Reading an antibody interface on VP5, one substitution at a time

The target is VP5, shown here as a sequence that may be only one domain of the protein: MKIYTIYDRKGEIMAPPFPAVNNALAIRQFQFLCTRPGSVEQPNTLHDCPEDFALYYIGEFDDKTMKYTENYPATLLSSALDYVSVKE
The starting design is an antibody Fv, a heavy chain variable domain (HC) paired with a light chain variable domain (LC): VH: EVQLVESGGGLVKPGGSLKLSCAASGFTISDYRMSWVRQTPEKRLEWVAMITPVRGNTYYPDSVKGRFTISRDNAKNTLYLQMSSLRSEDTAMYYCARYLSDQGFDYWGQGTLVTVSA VL: DIQMTQSPASQSASLGESVTITCLASQTILFLLAWYQQKPGKSPQLLIYAAAKLADGVPSRFSGSGSGTKFSFKISSLQAEDFVSYYCQQYDGLPLTFGGGTKLEIK

Modelled complex:
């Protein structure tokens, strides 16, 4: 299975890595996270500060052998800028 | 074959307006991030506008925000840059460029010259 | 904004020599750095992306390295056509920013 992360360029940290079957499903999940509006009780920084967040493919985990094969340098798949509308 | 052809440059006085065009062939512009990048007489490269695939969100640096508008006509496969309130520092060669998120600008047009002079 | 400091601004070299050009970013850009070649009267052309990956069709005498804030671009065994201008560019964040360029001149 392929492994992804969301990088926060202001915090200079990655989100915990997460698996997806392929890039298209990882992108769909990232798009959903970016387009969900936040609230005062539960802010959504991916929506509110989209310039700071991007989705990366970082490697592949074989769940039969437990072997991790890194993808370095990581592949930048998309930015939150692609999905947040400025004219809603 | 991917091709980008800019047009619409010329001489304009400060405060004036100009609209640049970029005709694209060999790919569908709405599938890619498209940008305008300018090169000043001092040979500095400056990004000035971007439009995202599909949704068409637009982004600008502070130096041109509010004065420049990037747009596209998907039926004509053409990118535009509407420039207004032009200043002498906007004098540059303006390039249309295709952007890949994992690579940067992989194709550039030949450029169109904009001169802002009193 | 992420500022890119490219050095040197110009450099002389002879055919067959090697040269190295550097770019410093004002903050980390991970590996999201491209290098462009620009021949006189022409638009820039992509040579290297992701700091070290060669674009399609680019000769292997071109190479790049670095991550974080410090990046290098090297041309080994200089050919006559290599004596042109080179630019780095970060694509980590908006605004997208370029280095000031390096003009490579034949001795």
């Amino acid at each position: 299975m392929k492994i992804y992360t969301i990088y926060d360029r202001k915090g200079e940290i990655m989100a915990p890595p997460f698996p997806a079957v392929n890039n298209a499903l990882a992108i769909r999940q990232f798009q959903f996270l970016c387009t969900r509006p936040g609230s005062v009780e539960q802010p959504n920084t991916l929506h509110d500060c989209p310039e700071d967040f991007a989705l990366y493919y970082i490697g592949e985990f074989d769940d039969k052998t437990m072997k991790y094969t890194e993808n370095y340098p990581a592949t930048l798949l998309s930015s939150a800028l692609d999905y947040v509308s400025v004219k809603e | 074959e991917v091709q980008l052809v800019e047009s619409g440059g010329g001489l304009v006085k400060p405060g004036g307006s100009l609209k640049l065009s970029c005709a694209a062939s060999g790919f569908t512009i709405s599938d890619y991030r498209m940008s305008w990048v300018r090169q000043t007489p001092e040979k500095r490269l400056e990004w000035v506008a971007m439009i995202t695939p599909v949704r068409g969100n637009t982004y600008y640096p502070d130096s041109v925000k509010g004065r420049f508008t990037i747009s596209r006509d998907n039926a004509k496969n053409t990118l535009y840059l509407q420039m207004s309130s032009l200043r002498s520092e906007d004098t540059a060669m303006y390039y249309c460029a295709r952007y890949l998120s994992d690579q940067g600008f992989d194709y550039w047009g030949q450029g169109t010259l904009v001169t802002v002079s009193a | 904004d992420i500022q890119m400091t490219q050095s040197p601004a110009s450099q002389s070299a002879s055919l067959g020599e090697s040269v190295t050009i550097t770019c410093l970013a004002s903050q980390t850009i991970l590996f999201l750095l491209a290098w462009y070649q620009q021949k006189p009267g022409k638009s820039p052309q992509l040579l290297i992306y992701a700091a070290a990956k060669l674009a399609d069709g680019v000769p292997s005498r071109f190479s790049g390295s670095g991550s974080g804030t410090k990046f290098s671009f090297k041309i080994s065994s200089l050919q006559a056509e290599d004596f042109v201008s080179y630019y780095c560019q970060q694509y980590d964040g908006l605004p997208l920013t370029f280095g000031g360029g390096t003009k490579l001149e034949i001795k």

Residues are numbered sequentially along each chain as shown, so the numbers may differ from standard antibody schemes. Every structure and every binding change described here comes from a structure prediction model, not from a lab measurement, and whether any of these designs really binds is unknown.

The site is a mixed patch. One side is a strand running through target Leu76 to Ser79, followed by a short helix with Leu81, Asp82 and Tyr83. The other side gathers Tyr7, Arg9, Tyr56 and the loop holding Pro73 and Ala74. In the starting model, HC covers the strand and helix: HC Arg33 forms a salt bridge with target Asp82, while HC Arg55, Asn57 and Tyr59 hydrogen-bond to the backbone of Tyr83 and Leu81. LC covers the rest, with LC Phe31 against Tyr56, Pro73 and Ala74, and LC Asp92 in a salt bridge with Arg9. Each design below changes the best design so far, which at first is the starting design.

The first design makes one substitution in CDR-H1, HC R33S. It is less likely to bind, by the model, so Arg33 stays. Arg33 pairs its positive charge with the negative charge of target Asp82. Serine is short and uncharged, so loss of that pairing probably explains the drop, although the model does not settle on a placement for the variant.

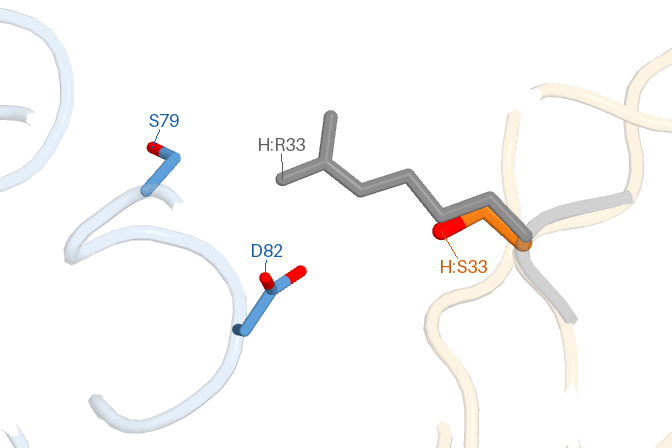
HC R33S laid onto the earlier design's pose, with the old side chain in gray, the new one in orange, and target Ser79 and Asp82 in blue. Dashes in these pictures mark polar contacts in a single prediction; the discussion ignores those that don't recur across predictions.

The next design carries LC A50I, in CDR-L2. It scores below the best design so far, and Ala50 is kept. The alanine rests its small side chain on target Pro73. Isoleucine is also greasy but bulkier, so a lack of room beside the proline is a reasonable guess; the variant's own contacts cannot be read with confidence.

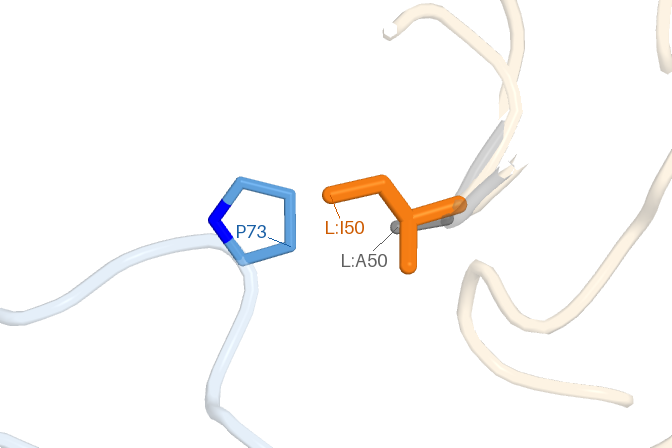
LC A50I beside target Pro73.

Two CDR-H2 substitutions come together next, HC N57L and HC Y59N. Predicted binding is reduced, and neither is carried forward. Both original side chains hydrogen-bond to the backbone of target Leu81, and Tyr59 also lies against the leucine itself. Leucine at 57 cannot make a side-chain hydrogen bond, and asparagine at 59 is much smaller than tyrosine, so either change could hurt. The pair does not show which one matters more.

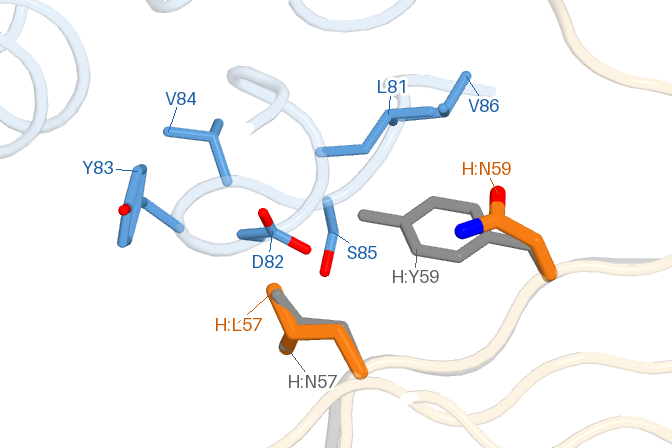
HC N57L and HC Y59N, with target Leu81, Asp82, Tyr83, Val84, Ser85 and Val86.

The following design makes four substitutions: HC T52N, LC F31Y, LC L32V and LC L94R. Its predicted affinity decreases, and the best design so far remains the starting one. Before the change, HC Thr52 touches target Asp82, LC Phe31 covers Tyr56, Pro73 and Ala74, LC Leu32 makes only slight contact with Tyr56 and Leu76, and LC Leu94 meets Leu81. Putting a charged arginine where a leucine met a leucine looks unfavorable, but with four changes at once and no reliable pose, the blame cannot be assigned.

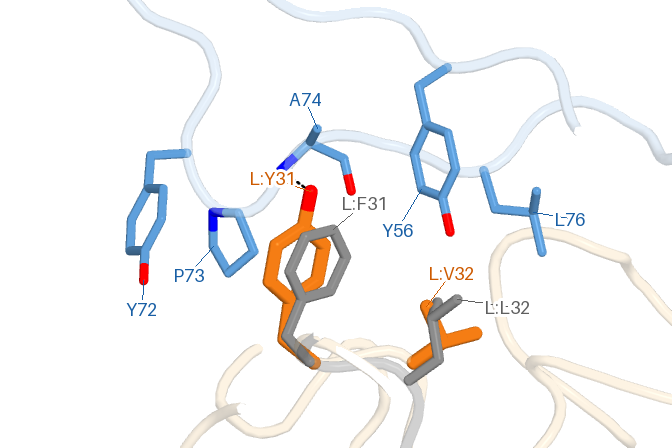
LC F31Y and LC L32V, with target Tyr56, Tyr72, Pro73, Ala74 and Leu76.

Next is a single CDR-L1 substitution, LC L30W. By the model, this design is less likely to bind than the best so far, and Leu30 stays. Leu30 makes a greasy contact with target Tyr7. Tryptophan could in principle stack there, but it is far larger, and its size may be more than this spot accommodates. No trustworthy placement is available to check that.

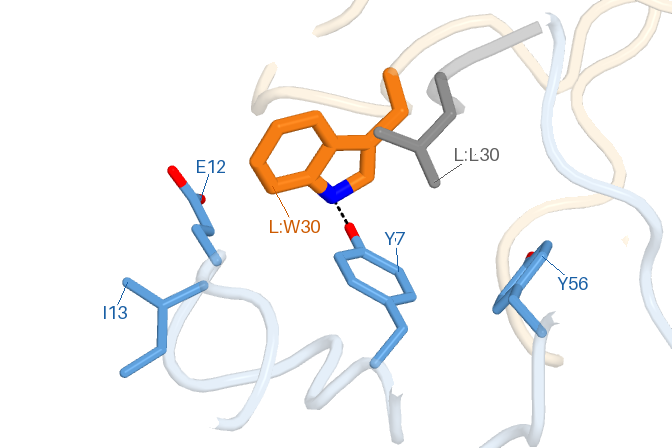
LC L30W, with target Tyr7, Glu12, Ile13 and Tyr56.

The next design changes CDR-L2 through LC A52Q. Predicted binding is improved, and Gln52 is carried forward. Ala52 has no steady contact with the target, whereas Gln52 lies against Pro73. Its neighbor LC Lys53 also gains a side-chain hydrogen bond to the backbone of Pro73. A longer side chain probably helps simply by reaching a surface that alanine leaves uncovered.

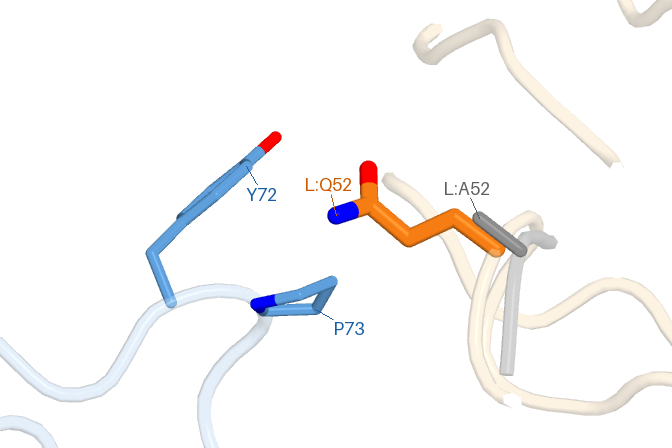
LC A52Q, with target Tyr72 and Pro73.

Four substitutions follow, built on that design: HC Y99H and HC S101Y in CDR-H3, LC Q52I in CDR-L2 and LC D92W in CDR-L3. The combination scores above the best design so far, and all four are kept. HC residue 99 has no steady target contact before or after. HC Ser101 touches only Leu76, while Tyr101 spreads over Leu76, Leu77, Ser78 and Asp82 and hydrogen-bonds to Asp82. LC Ile52 keeps the contact with Pro73. LC Trp92 gives up the salt bridge that Asp92 made with target Arg9, but still lies against Arg9 and adds Tyr7. The larger aromatic surface may outweigh the lost charge pair, though the model does not separate the four contributions.

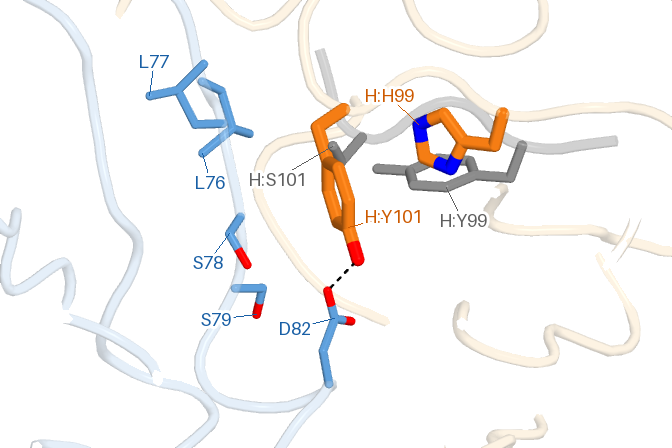
HC S101Y and HC Y99H, with target Leu76, Leu77, Ser78, Ser79 and Asp82.

LC F31I is the next design, a single change in CDR-L1. It scores far below the best design so far, and Phe31 is retained. That phenylalanine sits among target Tyr56, Tyr72, Pro73 and Ala74. Isoleucine is greasy too, but it lacks the broad aromatic ring, which is the likely loss. The variant's own pose is uncertain.

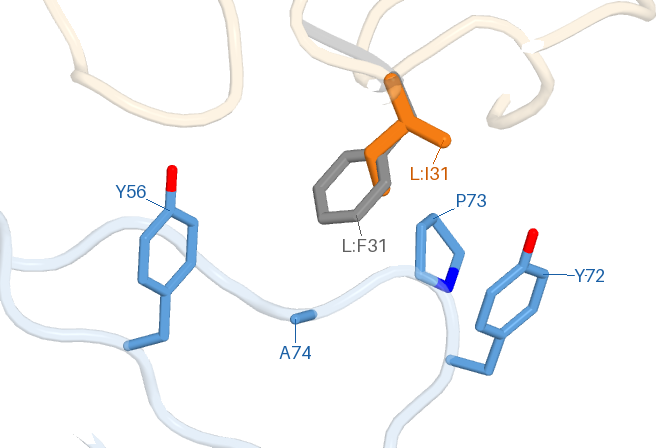
LC F31I, with target Tyr56, Tyr72, Pro73 and Ala74.

The next design tests LC G93D, beside Trp92 in CDR-L3. Predicted binding is essentially unchanged, and the substitution is not carried forward. Gly93 has only marginal contact with target Arg9; Asp93 forms a salt bridge with it. Meanwhile LC Leu32 loses its contact with Leu76. One plausible reading is that the new charge pair and the lost greasy contact roughly cancel.

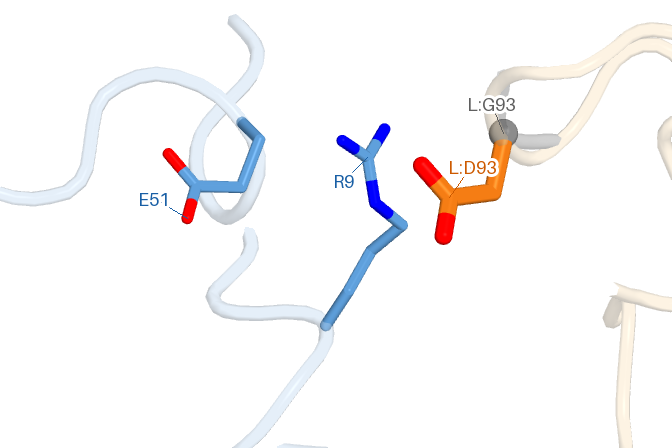
LC G93D, with target Arg9 and Glu51.

Then comes LC L32V, on its own this time, in CDR-L1. The model again sees no real difference, and Leu32 stays. Leucine reaches target Leu76, while the shorter valine only grazes Tyr56. Elsewhere, the side chain of HC Tyr59 picks up a hydrogen bond to the backbone of Val84, which may make up for the lost contact.

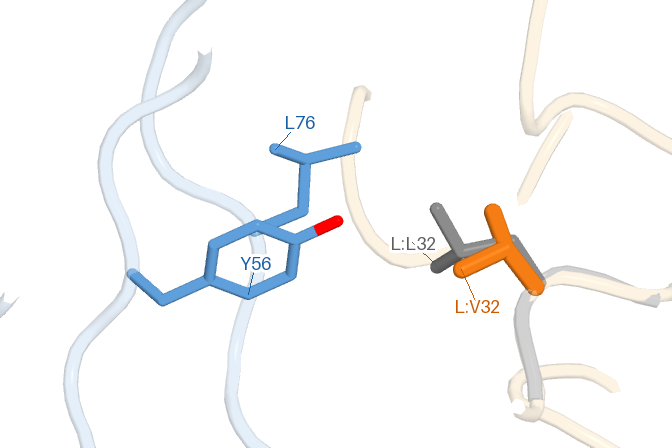
LC L32V, with target Tyr56 and Leu76.

Position 33 of HC returns with HC R33Y. Predicted affinity falls sharply, and the substitution is dropped. In the current best design Arg33 lies near Ser79, Leu81 and Asp82 but makes little contact with them. Tyr33 does hydrogen-bond to Asp82, yet HC Tyr101 loses its packing against that residue, LC Leu32 comes away from Leu76, and LC Lys53 loses its hydrogen bond to the backbone of Pro73. A neutral, bulky ring next to an acidic residue seems a poor trade for a positive charge.

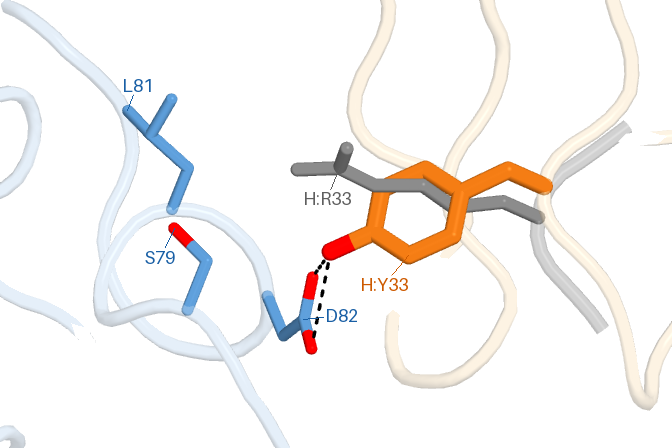
HC R33Y, with target Ser79, Leu81 and Asp82.

The same position then receives a different side chain, HC K33 in place of arginine, or HC R33K. This design is more likely to bind, by the model, and Lys33 is carried forward. It forms a salt bridge with Asp82, where Arg33 had only loose contact. HC Thr52 gains a side-chain hydrogen bond to the backbone of Asp82, and HC Asp102 gains a backbone-to-backbone hydrogen bond with Leu76. HC Tyr101 shifts its hydrogen bond from Asp82 to Asn23 and leaves Leu76 and Ser78. Lysine keeps the positive charge in a slimmer side chain, which may suit this crowded spot.

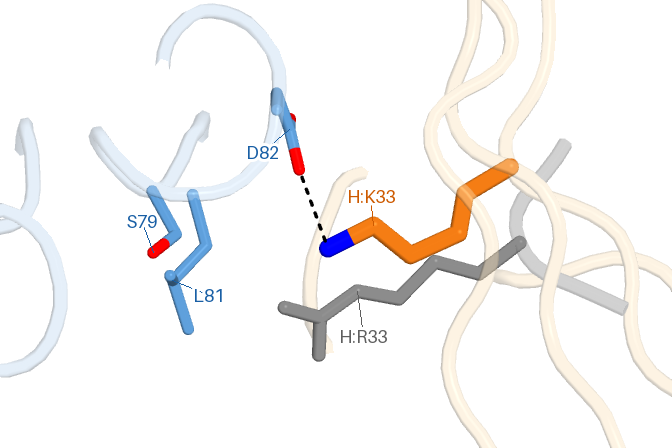
HC R33K, with target Ser79, Leu81 and Asp82.

LC Y91H comes next, in CDR-L3. It scores below the best design so far, so Tyr91 remains. Tyr91 lies against target Leu76; His91 has no steady contact with the target. HC Asp102 also loses its backbone hydrogen bond with Leu76 and its contact with Ser78. Histidine's smaller, more polar ring is probably a weaker partner for a leucine.

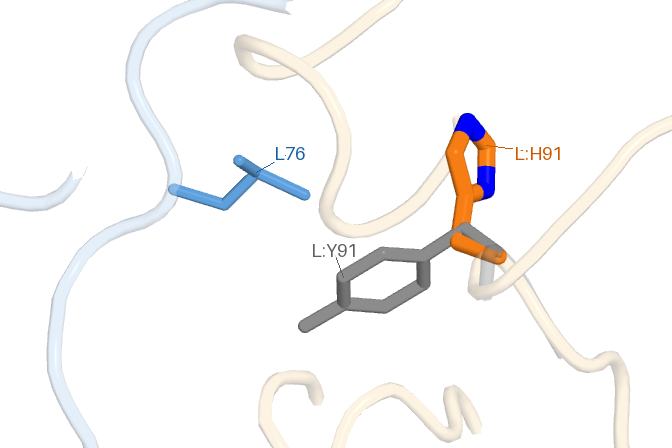
LC Y91H beside target Leu76.

Two HC substitutions are then made together, T52N in CDR-H2 and D102L in CDR-H3. Predicted binding is greatly reduced, and both are discarded. Thr52 touches Asp82 and hydrogen-bonds to its backbone. Asp102 contacts Leu76 and Ser78, and its side chain hydrogen-bonds to the backbone of Ser79, even though its negative charge sits close to that of Asp82. Leucine cannot replace that side-chain hydrogen bond, a likely part of the loss, but the share due to T52N is unknown.

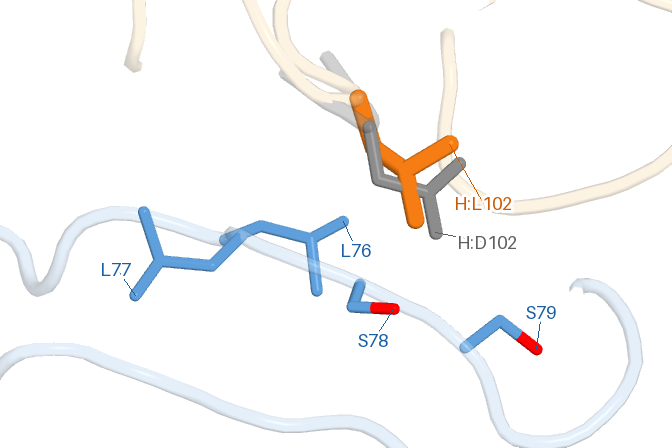
HC D102L, with target Leu76, Leu77, Ser78 and Ser79.

LC F31M brings the Phe31 pocket back into view. The model places this design far below the best so far, and Phe31 stays once more. Met31 keeps contact with Tyr72 and Pro73 but gives up Tyr56 and Ala74, and HC Arg55 loses its hydrogen bond to the backbone of Tyr83. Methionine is greasy and flexible but not aromatic, so here too the missing ring is the likeliest reason.

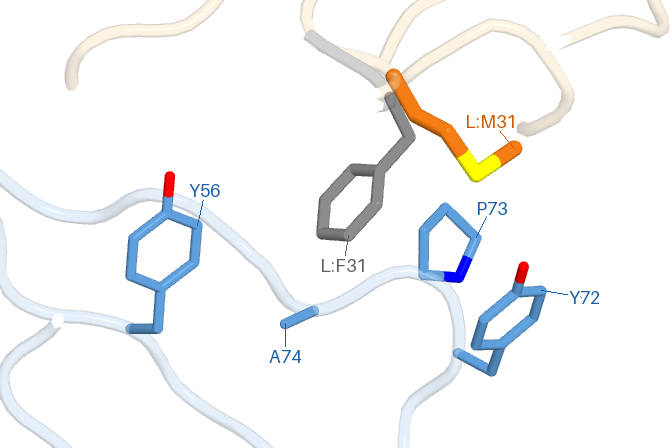
LC F31M, with target Tyr56, Tyr72, Pro73 and Ala74.

The next design pairs HC T52S with LC L32N. Its predicted affinity increases, and both substitutions are carried forward. Ser52 still touches Asp82 and now hydrogen-bonds to its side chain instead of its backbone. Asn32 exchanges a greasy contact with Leu76 for a hydrogen bond to Tyr56, and HC Gln103 gains contact with Thr75. Small polar groups seem to suit these spots, but the gain belongs to the pair.

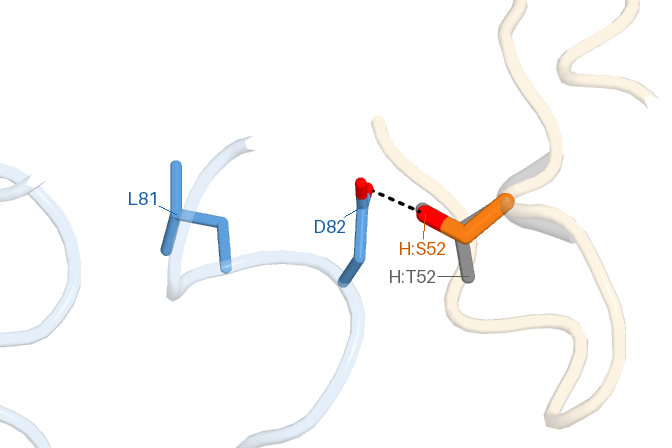
HC T52S, with target Leu81 and Asp82.

Another pair follows: HC Y101F and LC Y91M. This design is much less likely to bind, by the model, and neither change is kept. Tyr101 hydrogen-bonds to Asn23 and touches Ile27 and Leu77. Phe101, without the hydroxyl, loses that hydrogen bond and contacts Thr75 and Leu77. Met91 has only a faint touch on Leu76. HC Ser52 and HC Gln103 also lose their hydrogen bonds to Asp82 and to the backbone of Leu76. The missing hydroxyl probably contributes, but the two changes are not separated.

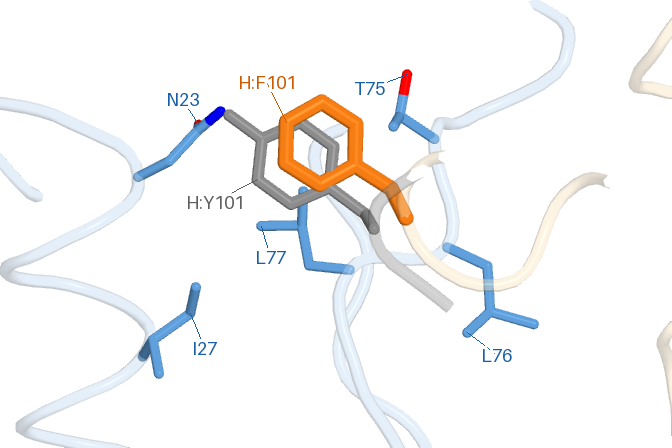
HC Y101F, with target Asn23, Ile27, Thr75, Leu76 and Leu77.

The best design overall is therefore the one that added HC T52S and LC L32N. It differs from the start by HC R33K, T52S, Y99H and S101Y, and by LC L32N, A52I and D92W, and its predicted binding is far better than that of the starting design.

Final design: VH: EVQLVESGGGLVKPGGSLKLSCAASGFTISDYKMSWVRQTPEKRLEWVAMISPVRGNTYYPDSVKGRFTISRDNAKNTLYLQMSSLRSEDTAMYYCARHLYDQGFDYWGQGTLVTVSA VL: DIQMTQSPASQSASLGESVTITCLASQTILFNLAWYQQKPGKSPQLLIYAAIKLADGVPSRFSGSGSGTKFSFKISSLQAEDFVSYYCQQYWGLPLTFGGGTKLEIK

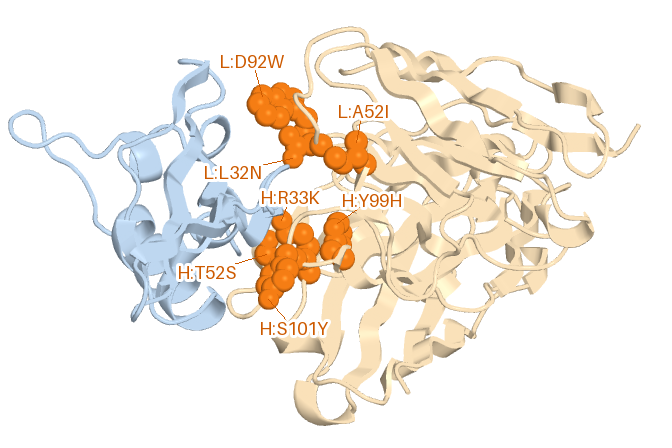
The whole final complex, with the target in pale blue, the binder in pale orange, and the side chains that differ from the start as orange spheres.

What does this target want from a binder? The predictions favor a positive charge at HC 33 facing target Asp82, with lysine ahead of arginine, and serine and tyrosine both lower. Beside it, HC 52 does well with a small hydroxyl side chain; asparagine appeared only in combinations that scored lower. HC Asn57 and Tyr59 are best left able to hydrogen-bond to the backbone around Leu81, though they were changed only together. In CDR-H3, tyrosine at 101 and aspartate at 102 look valuable for their hydrogen bonds, with the caution that each was replaced only alongside another residue.

On the light chain, the clearest preference is phenylalanine at 31, against Tyr56, Tyr72, Pro73 and Ala74: isoleucine and methionine each cost a great deal, and tyrosine was seen only within a lower-scoring group. Tyrosine at 91 is favored over histidine for covering Leu76. Around Pro73, the predictions favor a small residue at 50 and a longer one than alanine at 52. Leucine at 30 is preferred to tryptophan against Tyr7. Position 32 is more forgiving, and a charge at 93 brings no net gain. Tryptophan at 92 is promising beside Tyr7 and Arg9, but it arrived with three other changes. Above all, the predictions advise against removing the positive charge facing Asp82 or the aromatic ring at LC 31.